Design review of a minibinder against a mycobacterial ester cyclase

Target, an ester cyclase from Mycobacteriaceae: MASTRAELEDLYRRYLNACNDHDIDRMSTFYSGAIRVNDSPMPPGAVAEQFAPIFAAFPDWRWEVRGLAIDGDLISLRFEVGGTHLGTFAGVPGTNRRVSIPEFTIYRVEDQLFADVWDLSDMTSLLAQISH

Starting binder, 93 residues: NKRLYELLEKVLSFDGNGGKGAIVSHELQTLYAETKDDDIKAEVLDIVRIGVKKRMFKNQFYSLEYFFNLAKEETKNEKLKKKLDDLIELDKQ

Backbone model:
């Protein structure tokens, strides 16, 4: 049975709360066992664990929604993401600098789980902001 | 060095399953960043090489390419530069 717009908004709100709580275990419960990330299959636990380095380096890392669109089974997000560079990231020790970058994500939902995630964030800008 | 041994054990025991590549990669990058001893940095890169050969760090959200390029730009040690160049090439395969 196809999800309603309201159900997709509720699903996404709950997932975003898990992300902003840095709750990797809770985040993993939203992923399909067959999830693909940028077209590559990845076990749900492995998907969630990809966030561990950013949470370690930026303990206050936060996704701020700047745009949301829902069309059929797709949820599209434009974010502003950022935090304070307190731990090592990409081999660069914490600088105490505040960083902010854009991120765009598209989720395809199937059976109330994320089955595809397409993500792009401005890592070049992030690295520039913590270098120097 | 206890941290170095622990990381080596995690890399050597990697069997292609489980999602700990990102955590181990981050810990290796952290040890590399914390030490001022170029011999320890070289040992870290040797452990990274083992993981790269095992494809342990494949499909990471935060690519090792960022680490390799930044580390190469920062060091004046030619041994480390060579190891990082070799890693950049190996990771493409």

The site combines target helix residues, including Glu49, Gln50, Pro53, Met123 and Leu127, with loops around Val37 to Pro43 and Thr88 to Val92. The binder meets it through its second and fourth helices. All structures and binding outcomes here are computed predictions, and none comes from an assay. Each candidate is compared with the template, the best design up to that point.

What T30N does to predicted binding is weaken it. In the binder's second helix, Asn30 rests against target Thr88 as Thr30 does, but binder His26 loses target Ala56 and binder Ala33 loses target Pro93. Binder Phe61 gains target Met123. The more polar amide may seat this helix less well, and Thr30 stays.

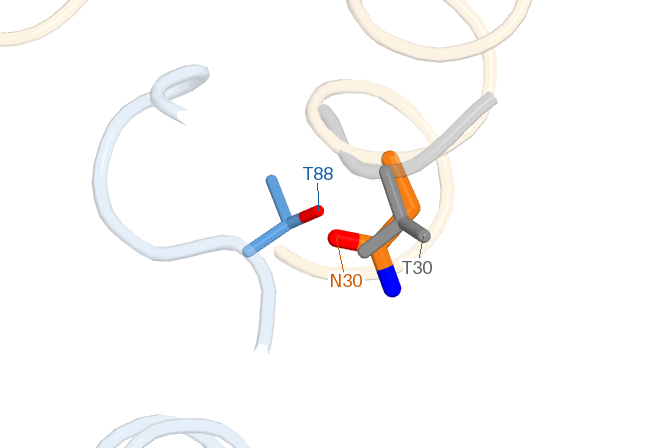
T30N beside target Thr88, with the old side chain gray, the new one orange and target residues blue. Here and below, any dashes link polar atoms that lie close in one sampled model; the text goes by what most predictions agree on, which may be fewer bonds.

The complex with the S63I variant is predicted to be tighter than the template's. Ser63, in the fourth helix, has no lasting contact, whereas Ile63 lies against target Pro53, Phe89 and Ala90. Replacing a small hydroxyl with branched hydrocarbon plausibly covers an unused nonpolar patch. Nearby, the backbone hydrogen bond to target Gln50 passes from binder Phe61 to Gln60, and binder Tyr62 leaves target Pro53. S63I enters the template.

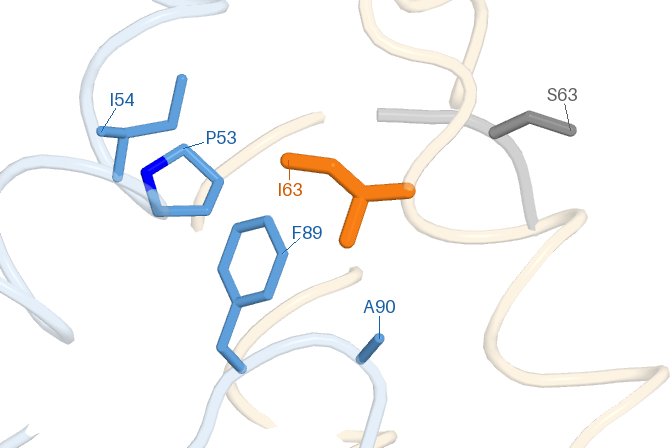
S63I with target Pro53, Ile54, Phe89 and Ala90.

In predicted binding, the K20L+A33F variant is severely impaired, and it yields no reliable pose. In the template, binder Lys20 grazes target Glu49 and binder Ala33 sits against target Gly91. Leucine removes a favorable charge, and phenylalanine may be too large so close to the target backbone. Either could be responsible, and neither is kept.

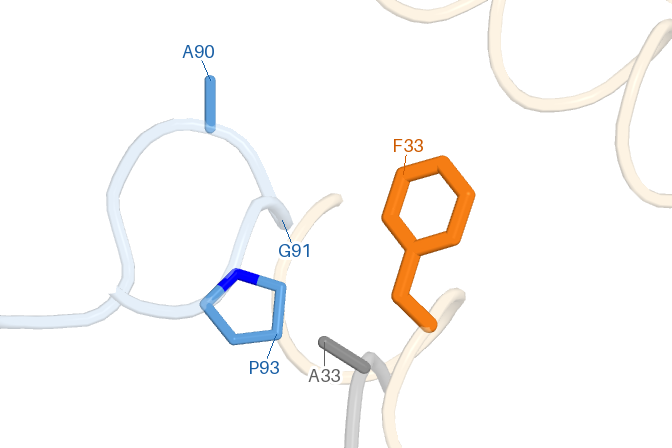
A33F with target Ala90, Gly91 and Pro93.

When H26D is applied, binding is expected to weaken sharply, and the binder cannot be placed with confidence. His26, in the second helix, lies against target Pro53 and Ala56. A short, charged aspartate is probably a poor substitute for the ring on that nonpolar surface, so His26 stays.

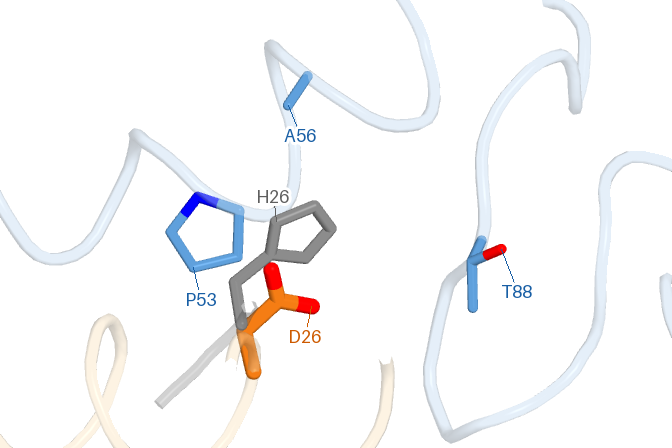
H26D with target Pro53, Ala56 and Thr88.

With Y62I+Y66F, the target is predicted to be held more tightly. Both positions are in the fourth helix. Tyr62 has no stable contact in the template, but Ile62 reaches target Met123. Tyr66 touches target Met123 and Leu127 and hydrogen-bonds to Thr124; Phe66 gives up that bond and nestles among Ala90, Val92, Leu127 and Ser131. The pose shifts, bringing binder Ile63 onto target Met123, while the second helix loses some contacts, including that of His26 with target Ala56. Better nonpolar packing may outweigh these losses, though the credit cannot be divided. Both mutations are carried forward.

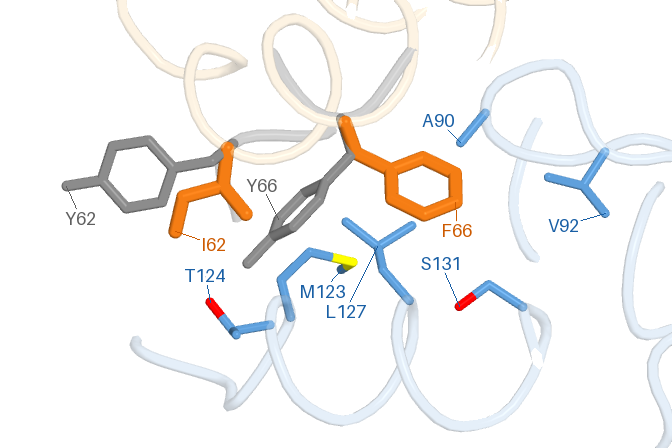
Y66F and Y62I near target Ala90, Val92, Met123, Thr124, Leu127 and Ser131, with the old binder laid onto the new pose.

The modelled effect of Q29F+F66D is to weaken binding. Phe29, in the second helix, touches target Ala90 just as Gln29 does. Asp66 hydrogen-bonds to target Thr124 and keeps Leu127, but abandons Ala90, Val92 and Ser131. As the pose moves, binder Ile63 and Phe67 also lose contacts, although binder Asn59 gains target Val37 and Met42. A charge in the nonpolar cluster is the likelier cause, and the template stands.

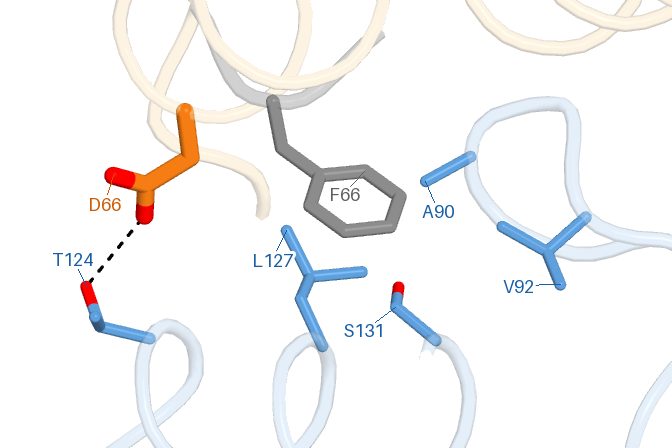
F66D with target Ala90, Val92, Thr124, Leu127 and Ser131.

The G18H+N59M complex is predicted to be about as tight as the template's. Both are binder loop positions. Gly18 brushes target Pro43, while His18 finds no lasting partner. Asn59 skims target Gln50, while Met59 settles on target Met42. These peripheral changes may be minor or may cancel, and they are not adopted.

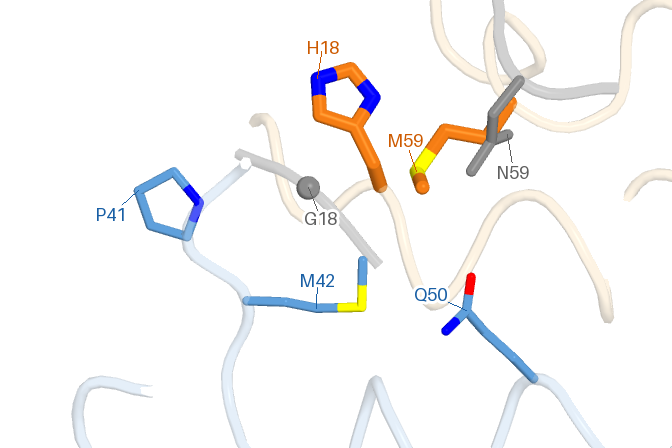
N59M and G18H near target Pro41, Met42 and Gln50.

Binding of the I63M+F66M variant is computed to be greatly impaired, with no dependable pose. The template's Ile63 covers target Ala90 and Met123, beside the patch held by binder Phe66. Methionine is also nonpolar, so the loss suggests that the shape of a branched side chain or a flat ring matters in at least one position. Both mutations are dropped.

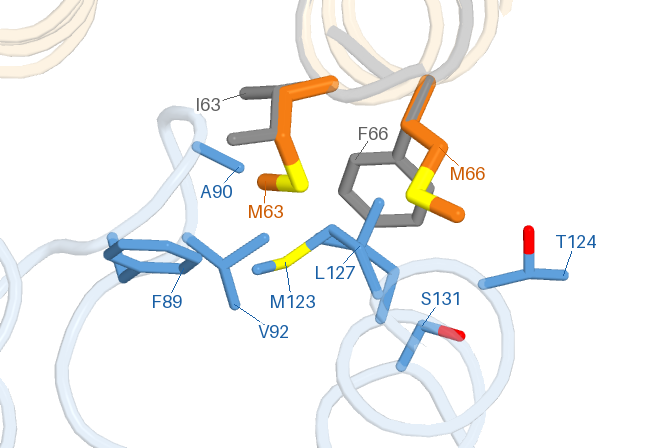
F66M and I63M near target Phe89, Ala90, Val92, Met123 and Leu127, with the variant laid onto the earlier design's pose.

When Y5D+N59R is applied, the model expects binding to strengthen. Position 5, in the binder's first helix, has no steady target contact with either residue. In place of Asn59's glancing contact with target Gln50, Arg59 hydrogen-bonds to the backbone of target Val37 and lies along Met42. Its long stem and polar tip seem suited to this loop, but an indirect contribution from Asp5 cannot be excluded. Both join the template.

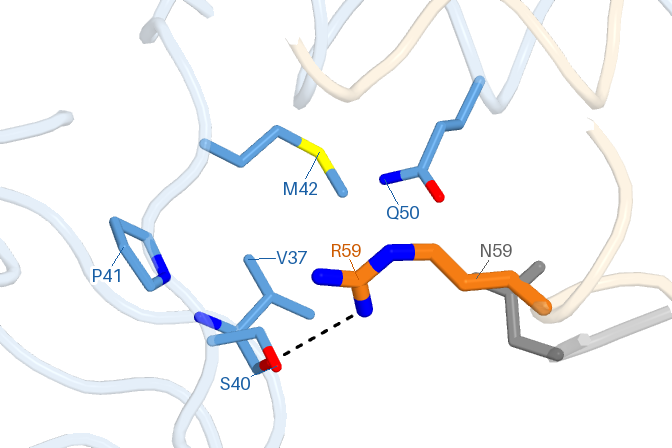
N59R with target Val37, Ser40, Pro41, Met42 and Gln50.

Should H26D be adopted on this template, the target is predicted to be held about equally tightly. Asp26 touches target Pro53 as His26 does. The contrast with the earlier result may arise because His26 no longer reaches target Ala56 and the added contacts elsewhere support the pose. His26 is retained.

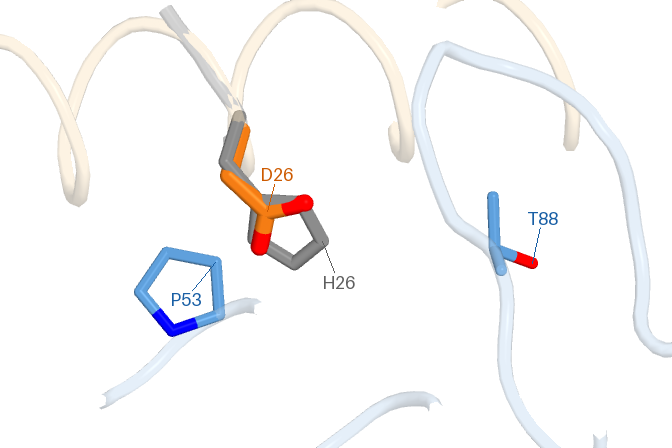
H26D with target Pro53 and Thr88.

What E43M does to computed binding is leave it essentially as is. Neither glutamate nor methionine at this position in the binder's third helix makes lasting contact with the target, which presumably explains the result. Glu43 stays.

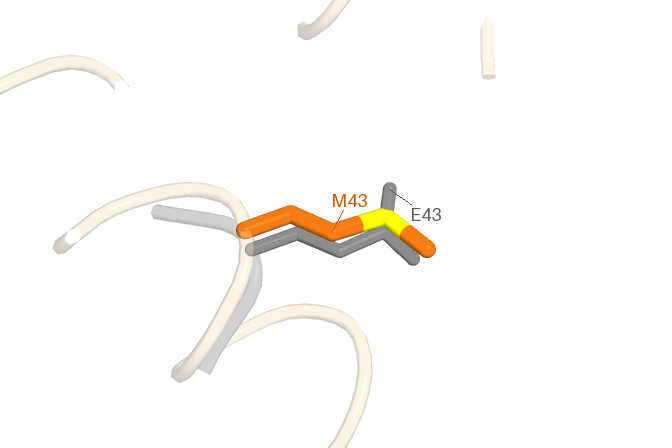
E43M, with no target residue close enough to be drawn.

The H26D+K36D complex is modelled as roughly as tight as the template's. Asp26 again preserves the contact with target Pro53, and binder loop position 36 engages the target with neither charge. Reversing that charge appears to matter little, and the template is unchanged.

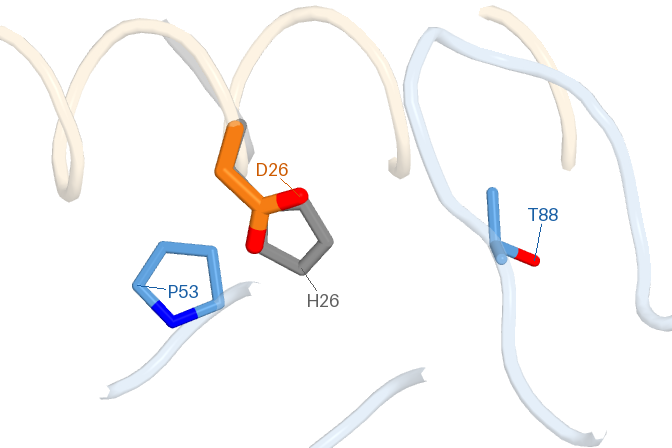
H26D beside target Pro53 and Thr88.

For predicted binding, the A33H+I63Y variant is far worse, and no trustworthy pose emerges. Binder Ala33 lies against target Gly91, and binder Ile63 now fits against target Phe89, Ala90 and Met123. Each mutation puts a larger ring into a close contact, so crowding at either is plausible. Neither is kept.

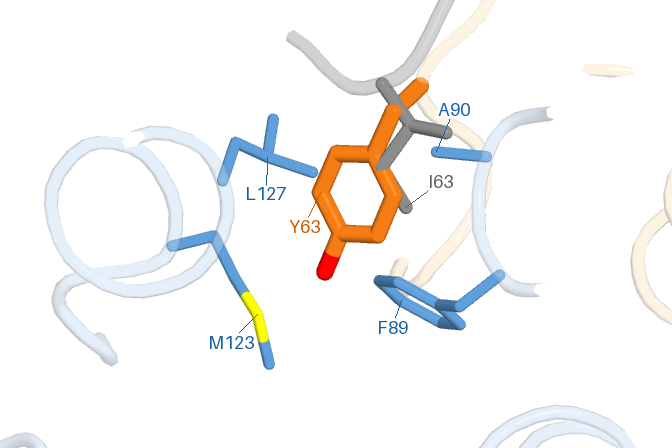
I63Y with target Phe89, Ala90, Met123 and Leu127.

When I63L+F67Y is applied, binding is expected to fall steeply. Leu63 keeps the contacts of Ile63 and adds target Leu127. Binder Tyr67 keeps the contact of Phe67 with target Gly91 and adds Ala90. The contacts do not explain the loss, though altered branching or a poorly accommodated hydroxyl might. The template keeps Ile63 and Phe67.

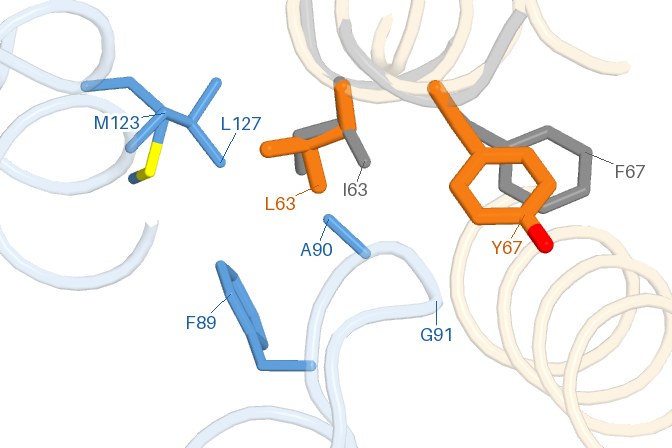
I63L and F67Y with target Phe89, Ala90, Gly91, Met123 and Leu127.

With Q29V+R59K, the target should be held about as tightly, by prediction. Binder Val29 takes over the contact of Gln29 with target Ala90. Binder Lys59 lacks the arginine's hydrogen bond and only brushes target Val37, Ser40 and Met42. That bond therefore seems dispensable, unless Val29 compensates. The template is retained.

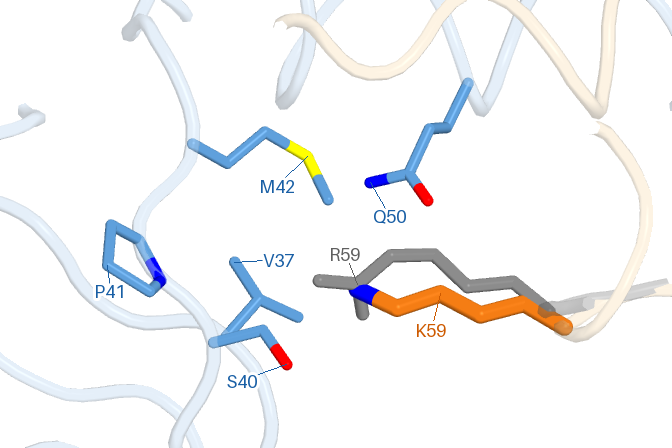
R59K with target Val37, Ser40, Pro41, Met42 and Gln50.

The predicted effect of A22K+F66L is to weaken binding greatly, leaving no credible pose. Binder Ala22 sits against target Gln50, where lysine may not fit. Leu66 replaces the ring that spans target Ala90, Val92, Leu127 and Ser131 and may fill that space less well. The two effects cannot be separated, and both mutations are discarded.

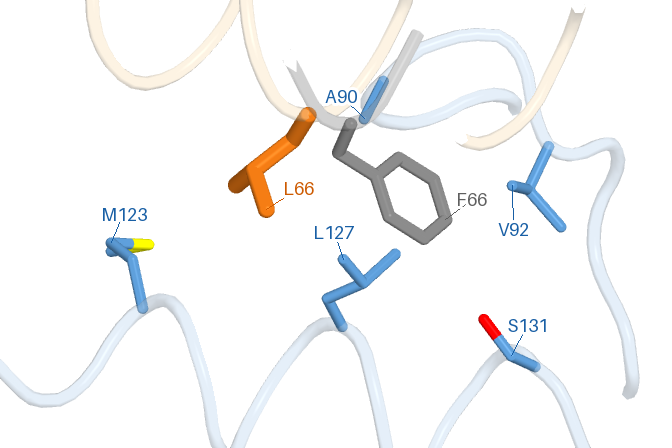
F66L with target Ala90, Val92, Met123, Leu127 and Ser131.

The best design carries Y5D+N59R+Y62I+S63I+Y66F. It has a confidently modelled interface and is predicted to bind far better than the starting binder.

Final binder: NKRLDELLEKVLSFDGNGGKGAIVSHELQTLYAETKDDDIKAEVLDIVRIGVKKRMFKRQFIILEFFFNLAKEETKNEKLKKKLDDLIELDKQ

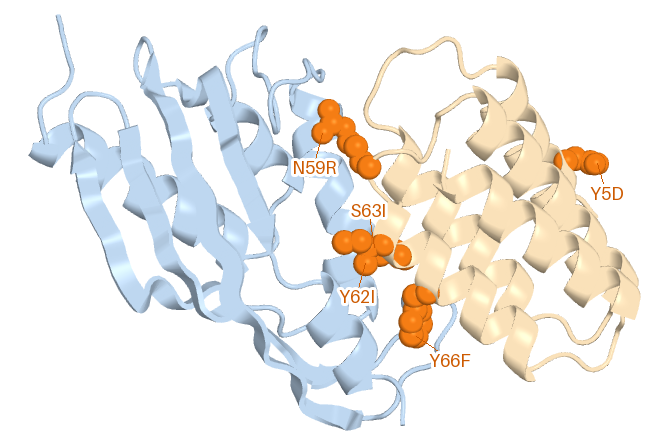
The final complex, with the target pale blue, the binder pale orange and side chains that differ from the start as orange spheres.

The predictions favor a closely fitted nonpolar face on the binder's fourth helix: Ile62 on target Met123, Ile63 on Phe89, Ala90 and Met123, Phe66 among Ala90, Val92, Leu127 and Ser131, and Phe67 on Gly91. Ile63 has the clearest support, since its gain comes from a single mutation. At binder position 59, they favor a long, positively charged side chain near target Val37 and Met42, with arginine and lysine appearing comparable.

In the second helix, they favor keeping Thr30 against target Thr88, Lys20 in its final salt bridge with target Glu49, and small alanines at 22 and 33. Position 26 tolerates aspartate only in the later template, while positions 36 and 43 appear indifferent to the changes tried. The changes to avoid are bulk at 22 or 33, charge at 66, and even conservative replacements of Ile63, Phe66 or Phe67, although each of these warnings rests on paired mutations.